The target was an acyl-CoA thioesterase from Aliikangiella, possibly a single domain of it.

Target sequence: MDAFNHINNTVYFRYFENARIEYFERTNINALMQKTKIGPILGETECKYLAPLTYPDKITVGAKVTEIKEKRFSQHYEVFSHKMNKVVAKGRGEIVYFNYADAQTCRIPDEILAAIDRLENQVAGER

Starting nanobody (VHH), numbered sequentially along the chain: QVQLQESGGGLVQAGGSLRLSCAASGNIFNIDIMGWYRQAPGKEREFVAAISRSGSTLYADSVKGRFTISRDNAKNTVYLQMNSLKPEDTAVYYCASLDADYWGQGTQVTVSS

The structures and the effect of every swap were inferred by computation, not measured.

## Round 1: S54->Y

The CDR2 swap S54->Y was predicted to impair binding relative to the starting design. The model could not place either nanobody reliably on the target, so no contacts explained the difference.

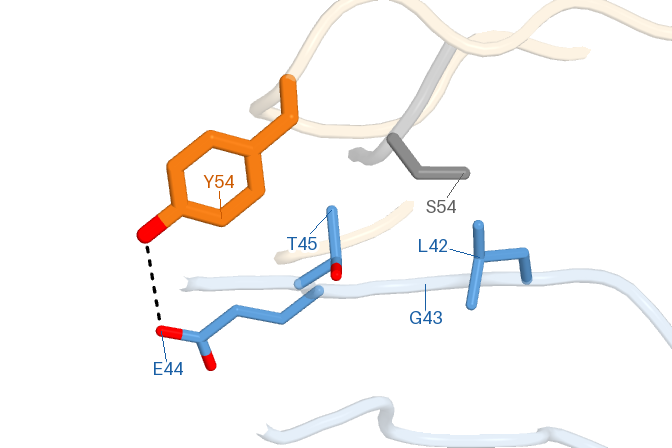
S54->Y near target L42, G43, E44 and T45, with the old side chain in gray, the new one in orange and target residues in blue. The close-ups each come from a single predicted structure, whose polar contacts are dashed; the description keeps to bonds found in a majority of the models.

## Round 2: S54->F

With S54->F, the nanobody was less likely to bind than the starting design, by the model. Its placement stayed uncertain, leaving no structural explanation. The starting design remained the baseline.

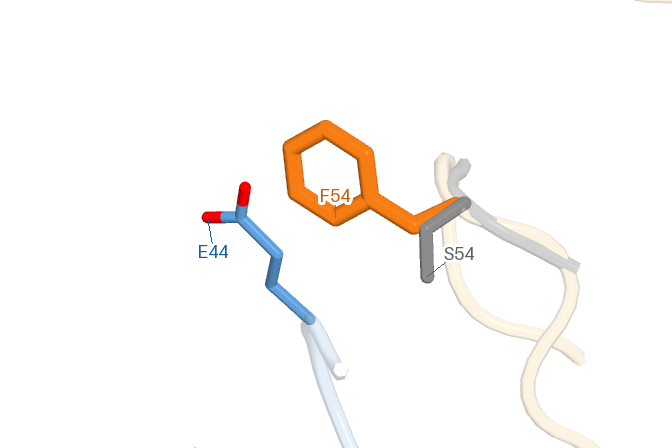
S54->F beside target E44, with the old binder laid onto the new pose.

## Round 3: D32->Y

D32->Y, in CDR1, was predicted to boost binding greatly. The nanobody now took a well-defined pose, with Y32 lying against target G43, E44, R72, E94 and V96. An aspartate would probably be repelled by the two glutamates in this strand patch, whereas tyrosine is neutral and broad enough to cover the surface that glycine leaves open. This design became the baseline.

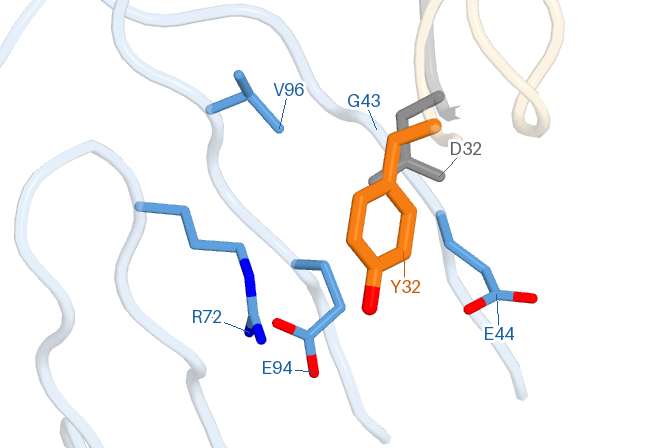
D32->Y among target G43, E44, R72, E94 and V96.

## Round 4: S54->R

The S54->R variant was expected to be a much weaker binder than the baseline and was dropped. Binder S54 had touched target L42 and E44 and hydrogen-bonded to the L42 backbone. Arginine kept the L42 packing and a bond between its main chain and that of target G43, but lost the other two interactions. A long side chain may fit poorly where the backbones run so close.

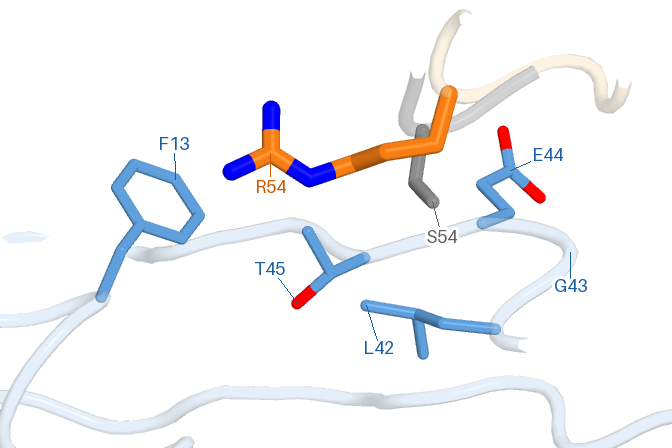
S54->R with target F13, L42, G43, E44 and T45.

## Round 5: S56->F/L58->I

Together, the CDR2 swaps S56->F/L58->I were predicted to improve binding. Binder S56 had only grazed target I41 and L42, while F56 rested against I41. Binder I58 kept leucine's contacts with target F98 and Y100 and also reached I41. Better cover of this hydrophobic patch was a plausible cause, though neither swap was tested alone. Both entered the baseline.

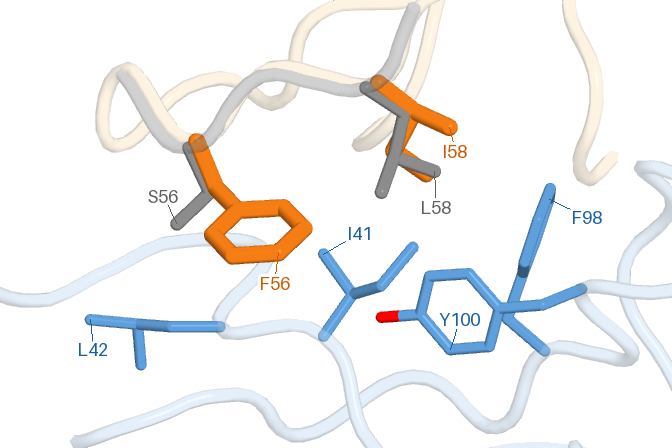
S56->F/L58->I with target I41, L42, F98 and Y100.

## Round 6: D99->Y

In CDR3, D99->Y was predicted to diminish binding. Binder D99 had made only marginal contact with target T105. Tyrosine lay against target K71, R72 and V96 and hydrogen-bonded to R72. These added contacts did not explain the decline, and the swap was not kept.

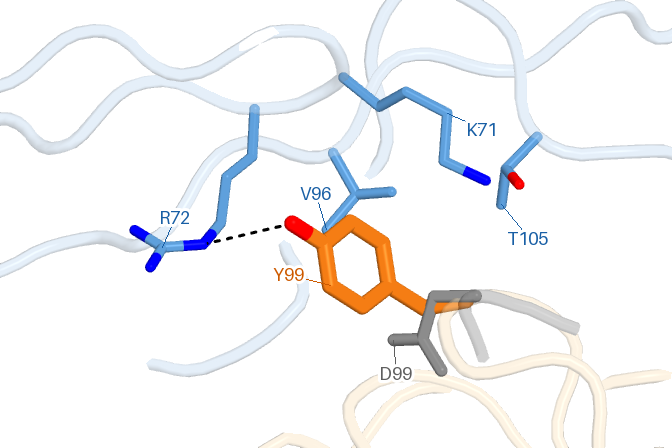
D99->Y with target K71, R72, V96 and T105.

## Round 7: L98->R

By the model, L98->R in CDR3 left the nanobody far less likely to bind. Binder L98 had packed against target F98. Arginine kept the main-chain hydrogen bond to target T105 but traded F98 for packing and a hydrogen bond with target Q104. Binder I33 also lost contact with target V96. The new polar interaction apparently could not replace the hydrophobic packing, and leucine stayed.

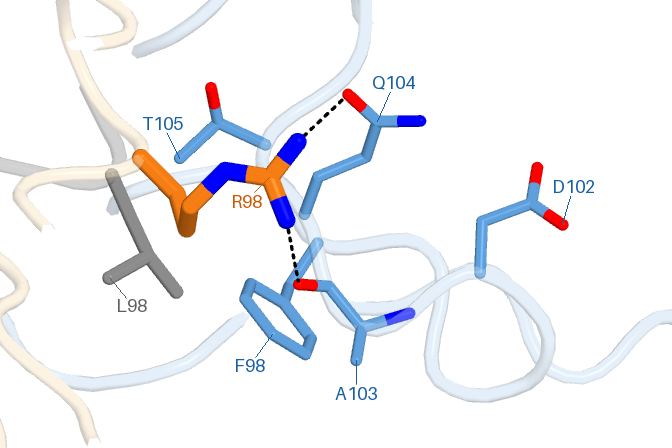
L98->R with target F98, D102, A103, Q104 and T105.

## Round 8: S52->R/S54->N

The CDR2 pair S52->R/S54->N was predicted to impair binding severely. Both serines had hydrogen-bonded to the backbone of target L42, and binder S52 had sat against target G43. The variant had no reliable pose and was discarded. Larger side chains may have crowded the target strand, but their separate effects were unknown.

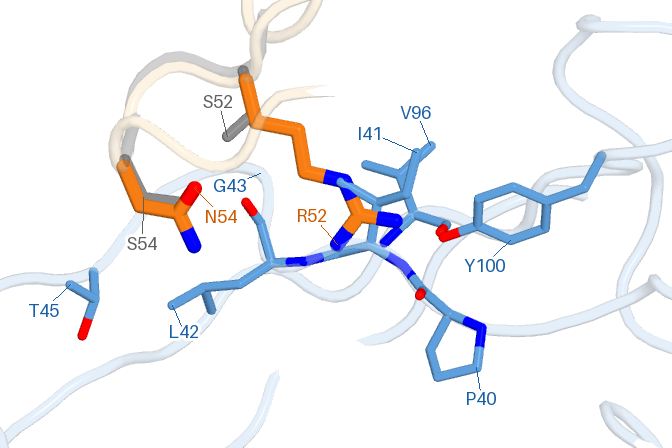
S52->R/S54->N laid onto the earlier design's pose, near target residues including I41, L42 and G43.

## Round 9: S54->A/I58->L

S54->A/I58->L, which restored the original residue at binder position 58, was expected to give a stronger binder. Alanine gave up serine's hydrogen bond to target L42 but kept the packing on L42 and E44 and the main-chain bond to G43. Binder L58 held target F98 and Y100 while releasing I41, and binder F56 gained contact with Y100.

The hydroxyl at position 54 thus seemed dispensable, although the gain could not be assigned to either swap. The baseline now carried D32->Y/S54->A/S56->F.

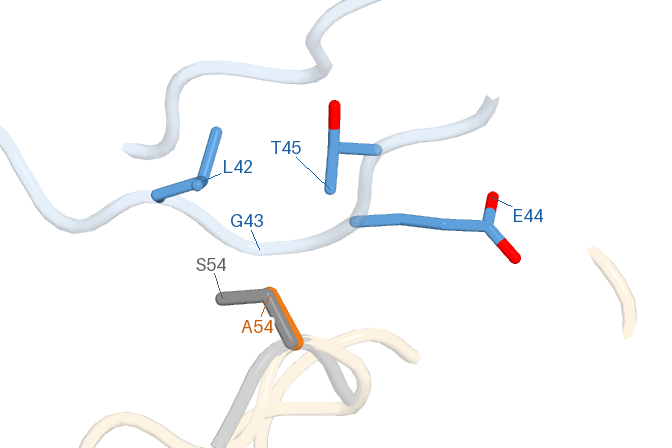
S54->A with target L42, G43, E44 and T45.

## Round 10: I33->Y/L58->E

I33->Y/L58->E was predicted to diminish binding sharply and was rejected. Binder I33, in CDR1, had contacted target I41 and V96, and binder L58 had leaned on target F98 and Y100. The variant could not be placed with confidence. A bulky ring at 33, a charge against the aromatic patch at 58, or both could have been responsible.

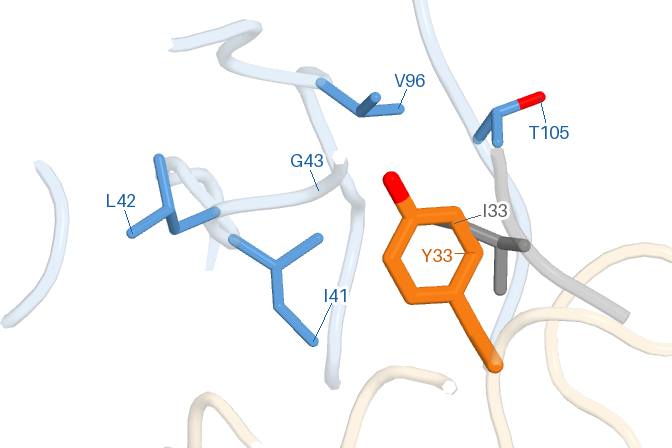
I33->Y with target I41, L42, G43, V96 and T105.

## Round 11: N30->L/D99->Y

With N30->L/D99->Y, predicted binding was essentially unchanged. In CDR1, N30 had brushed target R72. Leucine found no steady partner, although binder F29 now touched R72. Binder Y99 packed against target K71, R72 and V96, hydrogen-bonding to R72 and, through its own backbone, to K71. The extra contacts brought no clear benefit, so the baseline stood.

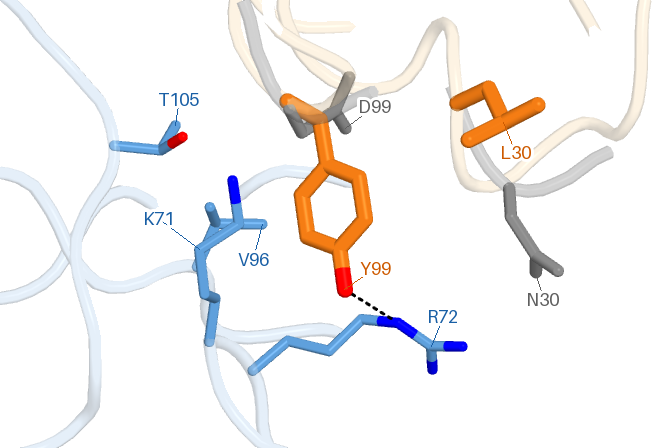
N30->L/D99->Y with target K71, R72, V96 and T105.

## Round 12: Y32->K/L98->S

The design carrying Y32->K/L98->S was far less likely to bind, by the model. It had no dependable pose and was set aside. Lysine removed the ring that had spanned the patch around target G43 and V96, while serine removed the hydrophobic partner of target F98. Either loss might have unseated the nanobody.

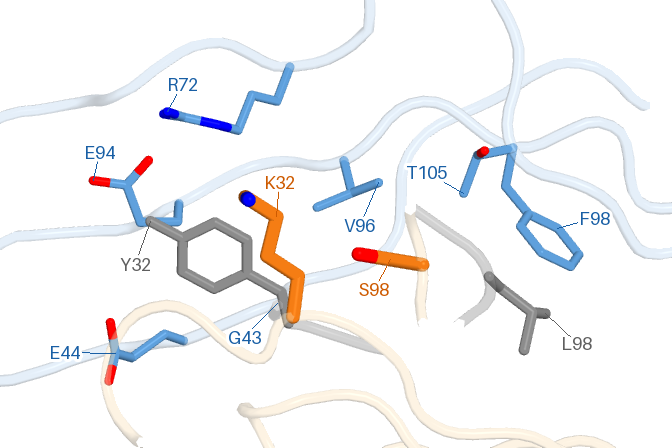
Y32->K/L98->S laid onto the earlier design's pose, with target G43, E44, R72, E94, V96, F98 and T105.

## Round 13: Y32->F/S52->L

A much weaker binder was expected from Y32->F/S52->L. The pose became uncertain, and neither swap was kept. Phenylalanine retained the ring at 32 and lacked only the hydroxyl. Leucine at 52 added bulk beside target G43 and could not make serine's side-chain hydrogen bond to the target L42 backbone. Position 52 was therefore a reasonable suspect, but a role for the tyrosine hydroxyl was not excluded.

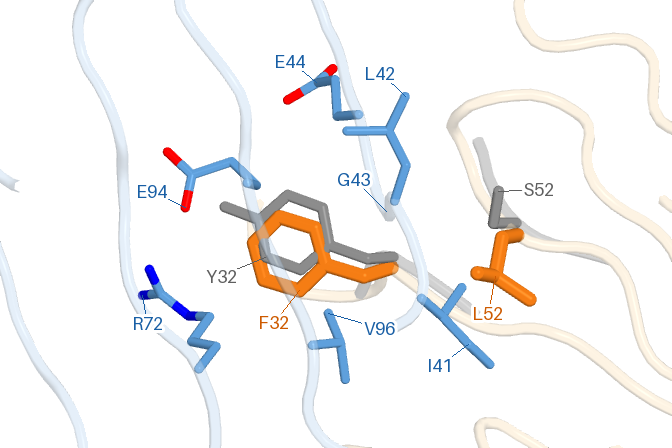
Y32->F/S52->L laid onto the earlier design's pose, with target I41, L42, G43, E44, R72, E94 and V96.

## Round 14: D99->Y

Tried alone on the round 9 baseline, D99->Y left the nanobody about as likely to bind, by the model. Tyrosine again replaced a glancing contact with target T105 by packing on K71, R72 and V96, with the same hydrogen bonds as in round 11. The similar outcome suggested that N30->L had mattered little there. Binder D99 was retained.

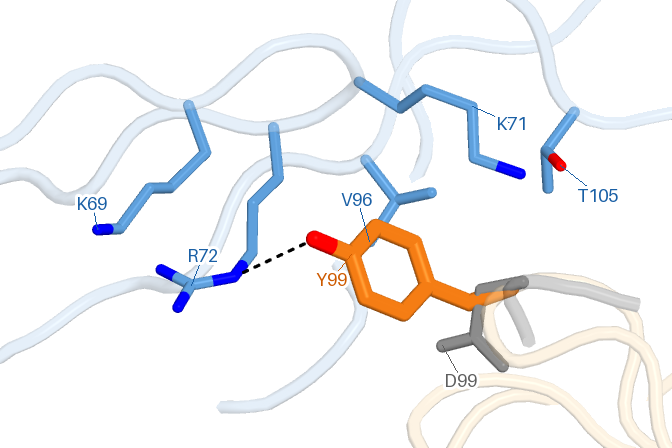
D99->Y with target K69, K71, R72, V96 and T105.

## Round 15: Y32->E/F56->I

Y32->E/F56->I was predicted to impair binding heavily. Binder E32 formed a salt bridge with target R72, but it packed only on G43 and sat close to the like charges of E44 and E94. Binder I56 kept target I41 and exchanged Y100 for L42, while binder L58 gained I41. Repulsion and lost aromatic packing probably outweighed the salt bridge, though the two swaps were not separated. The baseline was unchanged.

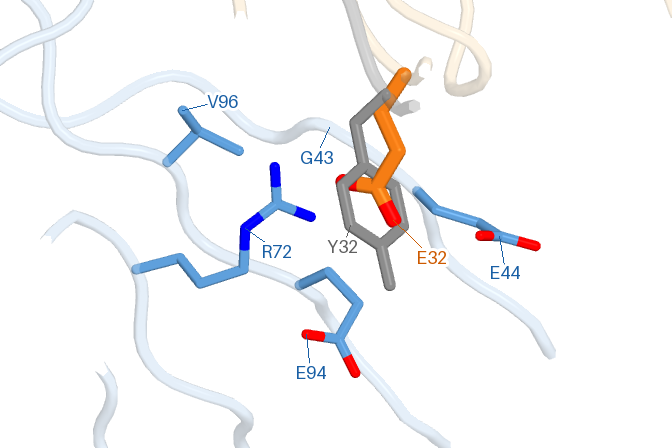
Y32->E among target G43, E44, R72, E94 and V96.

## Round 16: Y32->N/F56->Y

The Y32->N/F56->Y variant was expected to be a far weaker binder and was not carried forward. Of the patch that tyrosine had covered, binder N32 reached only target G43. Binder Y56 stayed on target I41 but lost Y100. Asparagine was probably too small to replace the ring, and the change at 56 may have added to the cost.

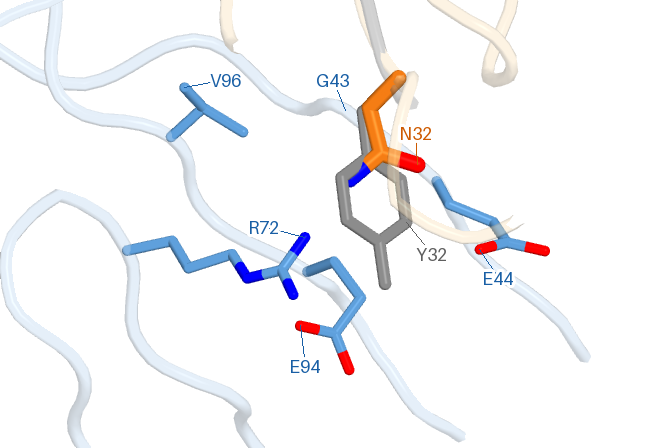
Y32->N among target G43, E44, R72, E94 and V96.

## Round 17: I33->M/L58->Y

I33->M/L58->Y was predicted to diminish binding greatly. Binder M33 kept target I41 and V96 and added F98. Binder Y58 kept target F98 and Y100 and added a hydrogen bond to the Y100 backbone. The contacts did not account for the drop, and the baseline kept I33 and L58.

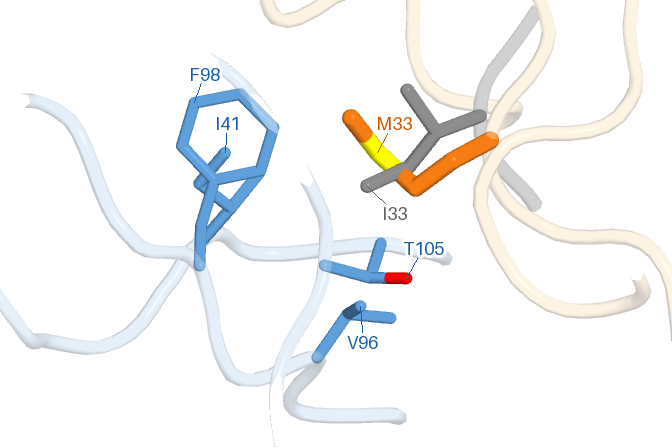
I33->M with target I41, V96, F98 and T105.

## Round 18: Y32->Q/A54->R

After Y32->Q/A54->R, the model found the nanobody much less likely to bind. No trustworthy pose emerged, and the pair was dropped. Glutamine removed the ring from the patch around target G43, and arginine put a long chain where alanine had fitted against target L42 and E44. The result agreed with round 4, but either swap could have contributed.

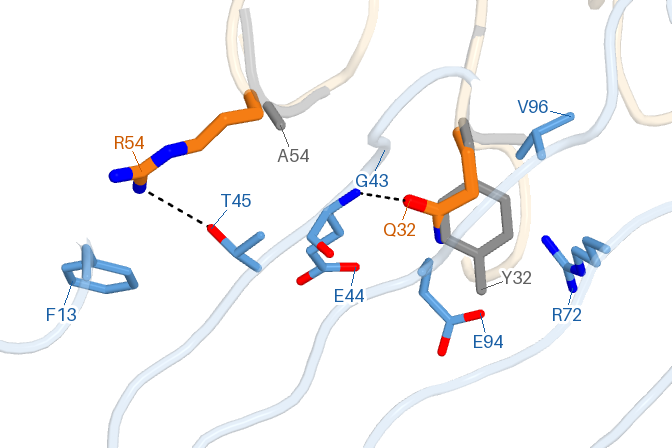
Y32->Q/A54->R with target F13, G43, E44, T45, R72, E94 and V96.

## Round 19: Y32->R/D99->N

Y32->R/D99->N was predicted to impair binding by a wide margin. The nanobody moved to a different pose, in which its R32 touched target L42 instead of the tyrosine's patch, and its N99 skimmed target I41 instead of T105. A positive charge at 32 might seem suited to target E44 and E94, but target R72 shared that patch and may have opposed it. Neither swap was isolated or kept.

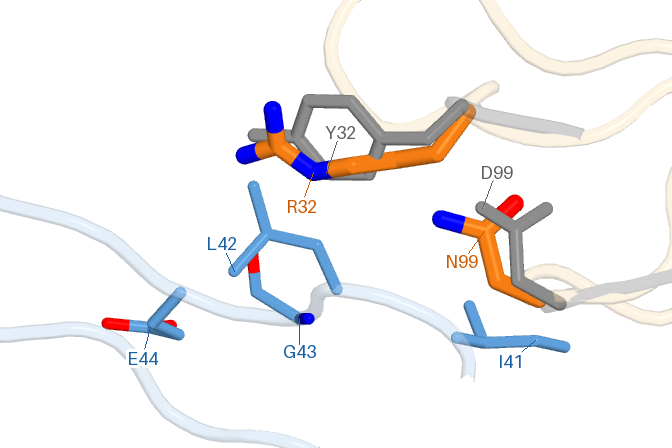
Y32->R/D99->N with target I41, L42, G43 and E44, the old binder laid onto the new pose.

## Final design

The best design was the round 9 baseline, D32->Y/S54->A/S56->F. It had a confidently modelled interface and was expected to be a far stronger binder than the starting nanobody.

Final sequence: QVQLQESGGGLVQAGGSLRLSCAASGNIFNIYIMGWYRQAPGKEREFVAAISRAGFTLYADSVKGRFTISRDNAKNTVYLQMNSLKPEDTAVYYCASLDADYWGQGTQVTVSS

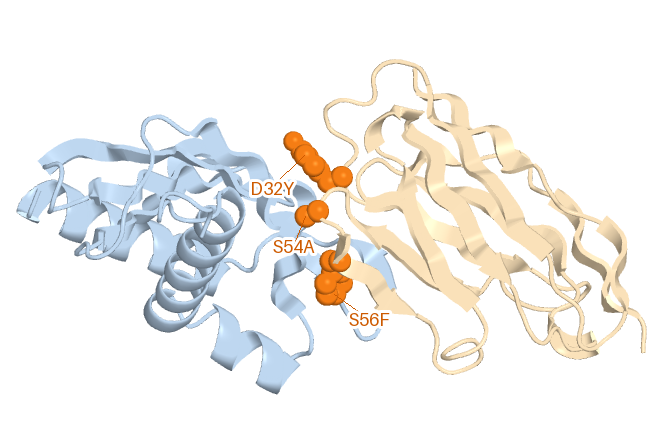
The final complex, with the target in pale blue, the binder in pale orange and side chains that differ from the start as orange spheres.

## What the predictions favored

The predictions favored tyrosine at binder position 32, spread across target G43, E44, R72, E94 and V96. It gave the only large gain. Every design that replaced it fared much worse, although each also carried a second swap.

Along the target strand from L42 to E44, the preferred CDR2 had small residues at 52 and 54. Binder S52 hydrogen-bonded to the L42 backbone, binder R53 and A54 made main-chain bonds with G43, and R53 formed a salt bridge with E44.

The hydrophobic surface of target I41, V96, F98 and Y100 was best matched by branched aliphatic residues at binder positions 33, 58 and 98, with phenylalanine at 56. In the binder framework, F47 rested on target A103 and Y37 hydrogen-bonded to its backbone, though neither was varied.

The predictions argued against bulk at binder position 54 and arginine at 98. On the less direct evidence of paired swaps, they also disfavored larger residues at 33 and 52, and glutamate or tyrosine at 58. Added contacts alone were a poor reason to keep a swap: tyrosine at 99 touched more of the target without ever improving predicted binding.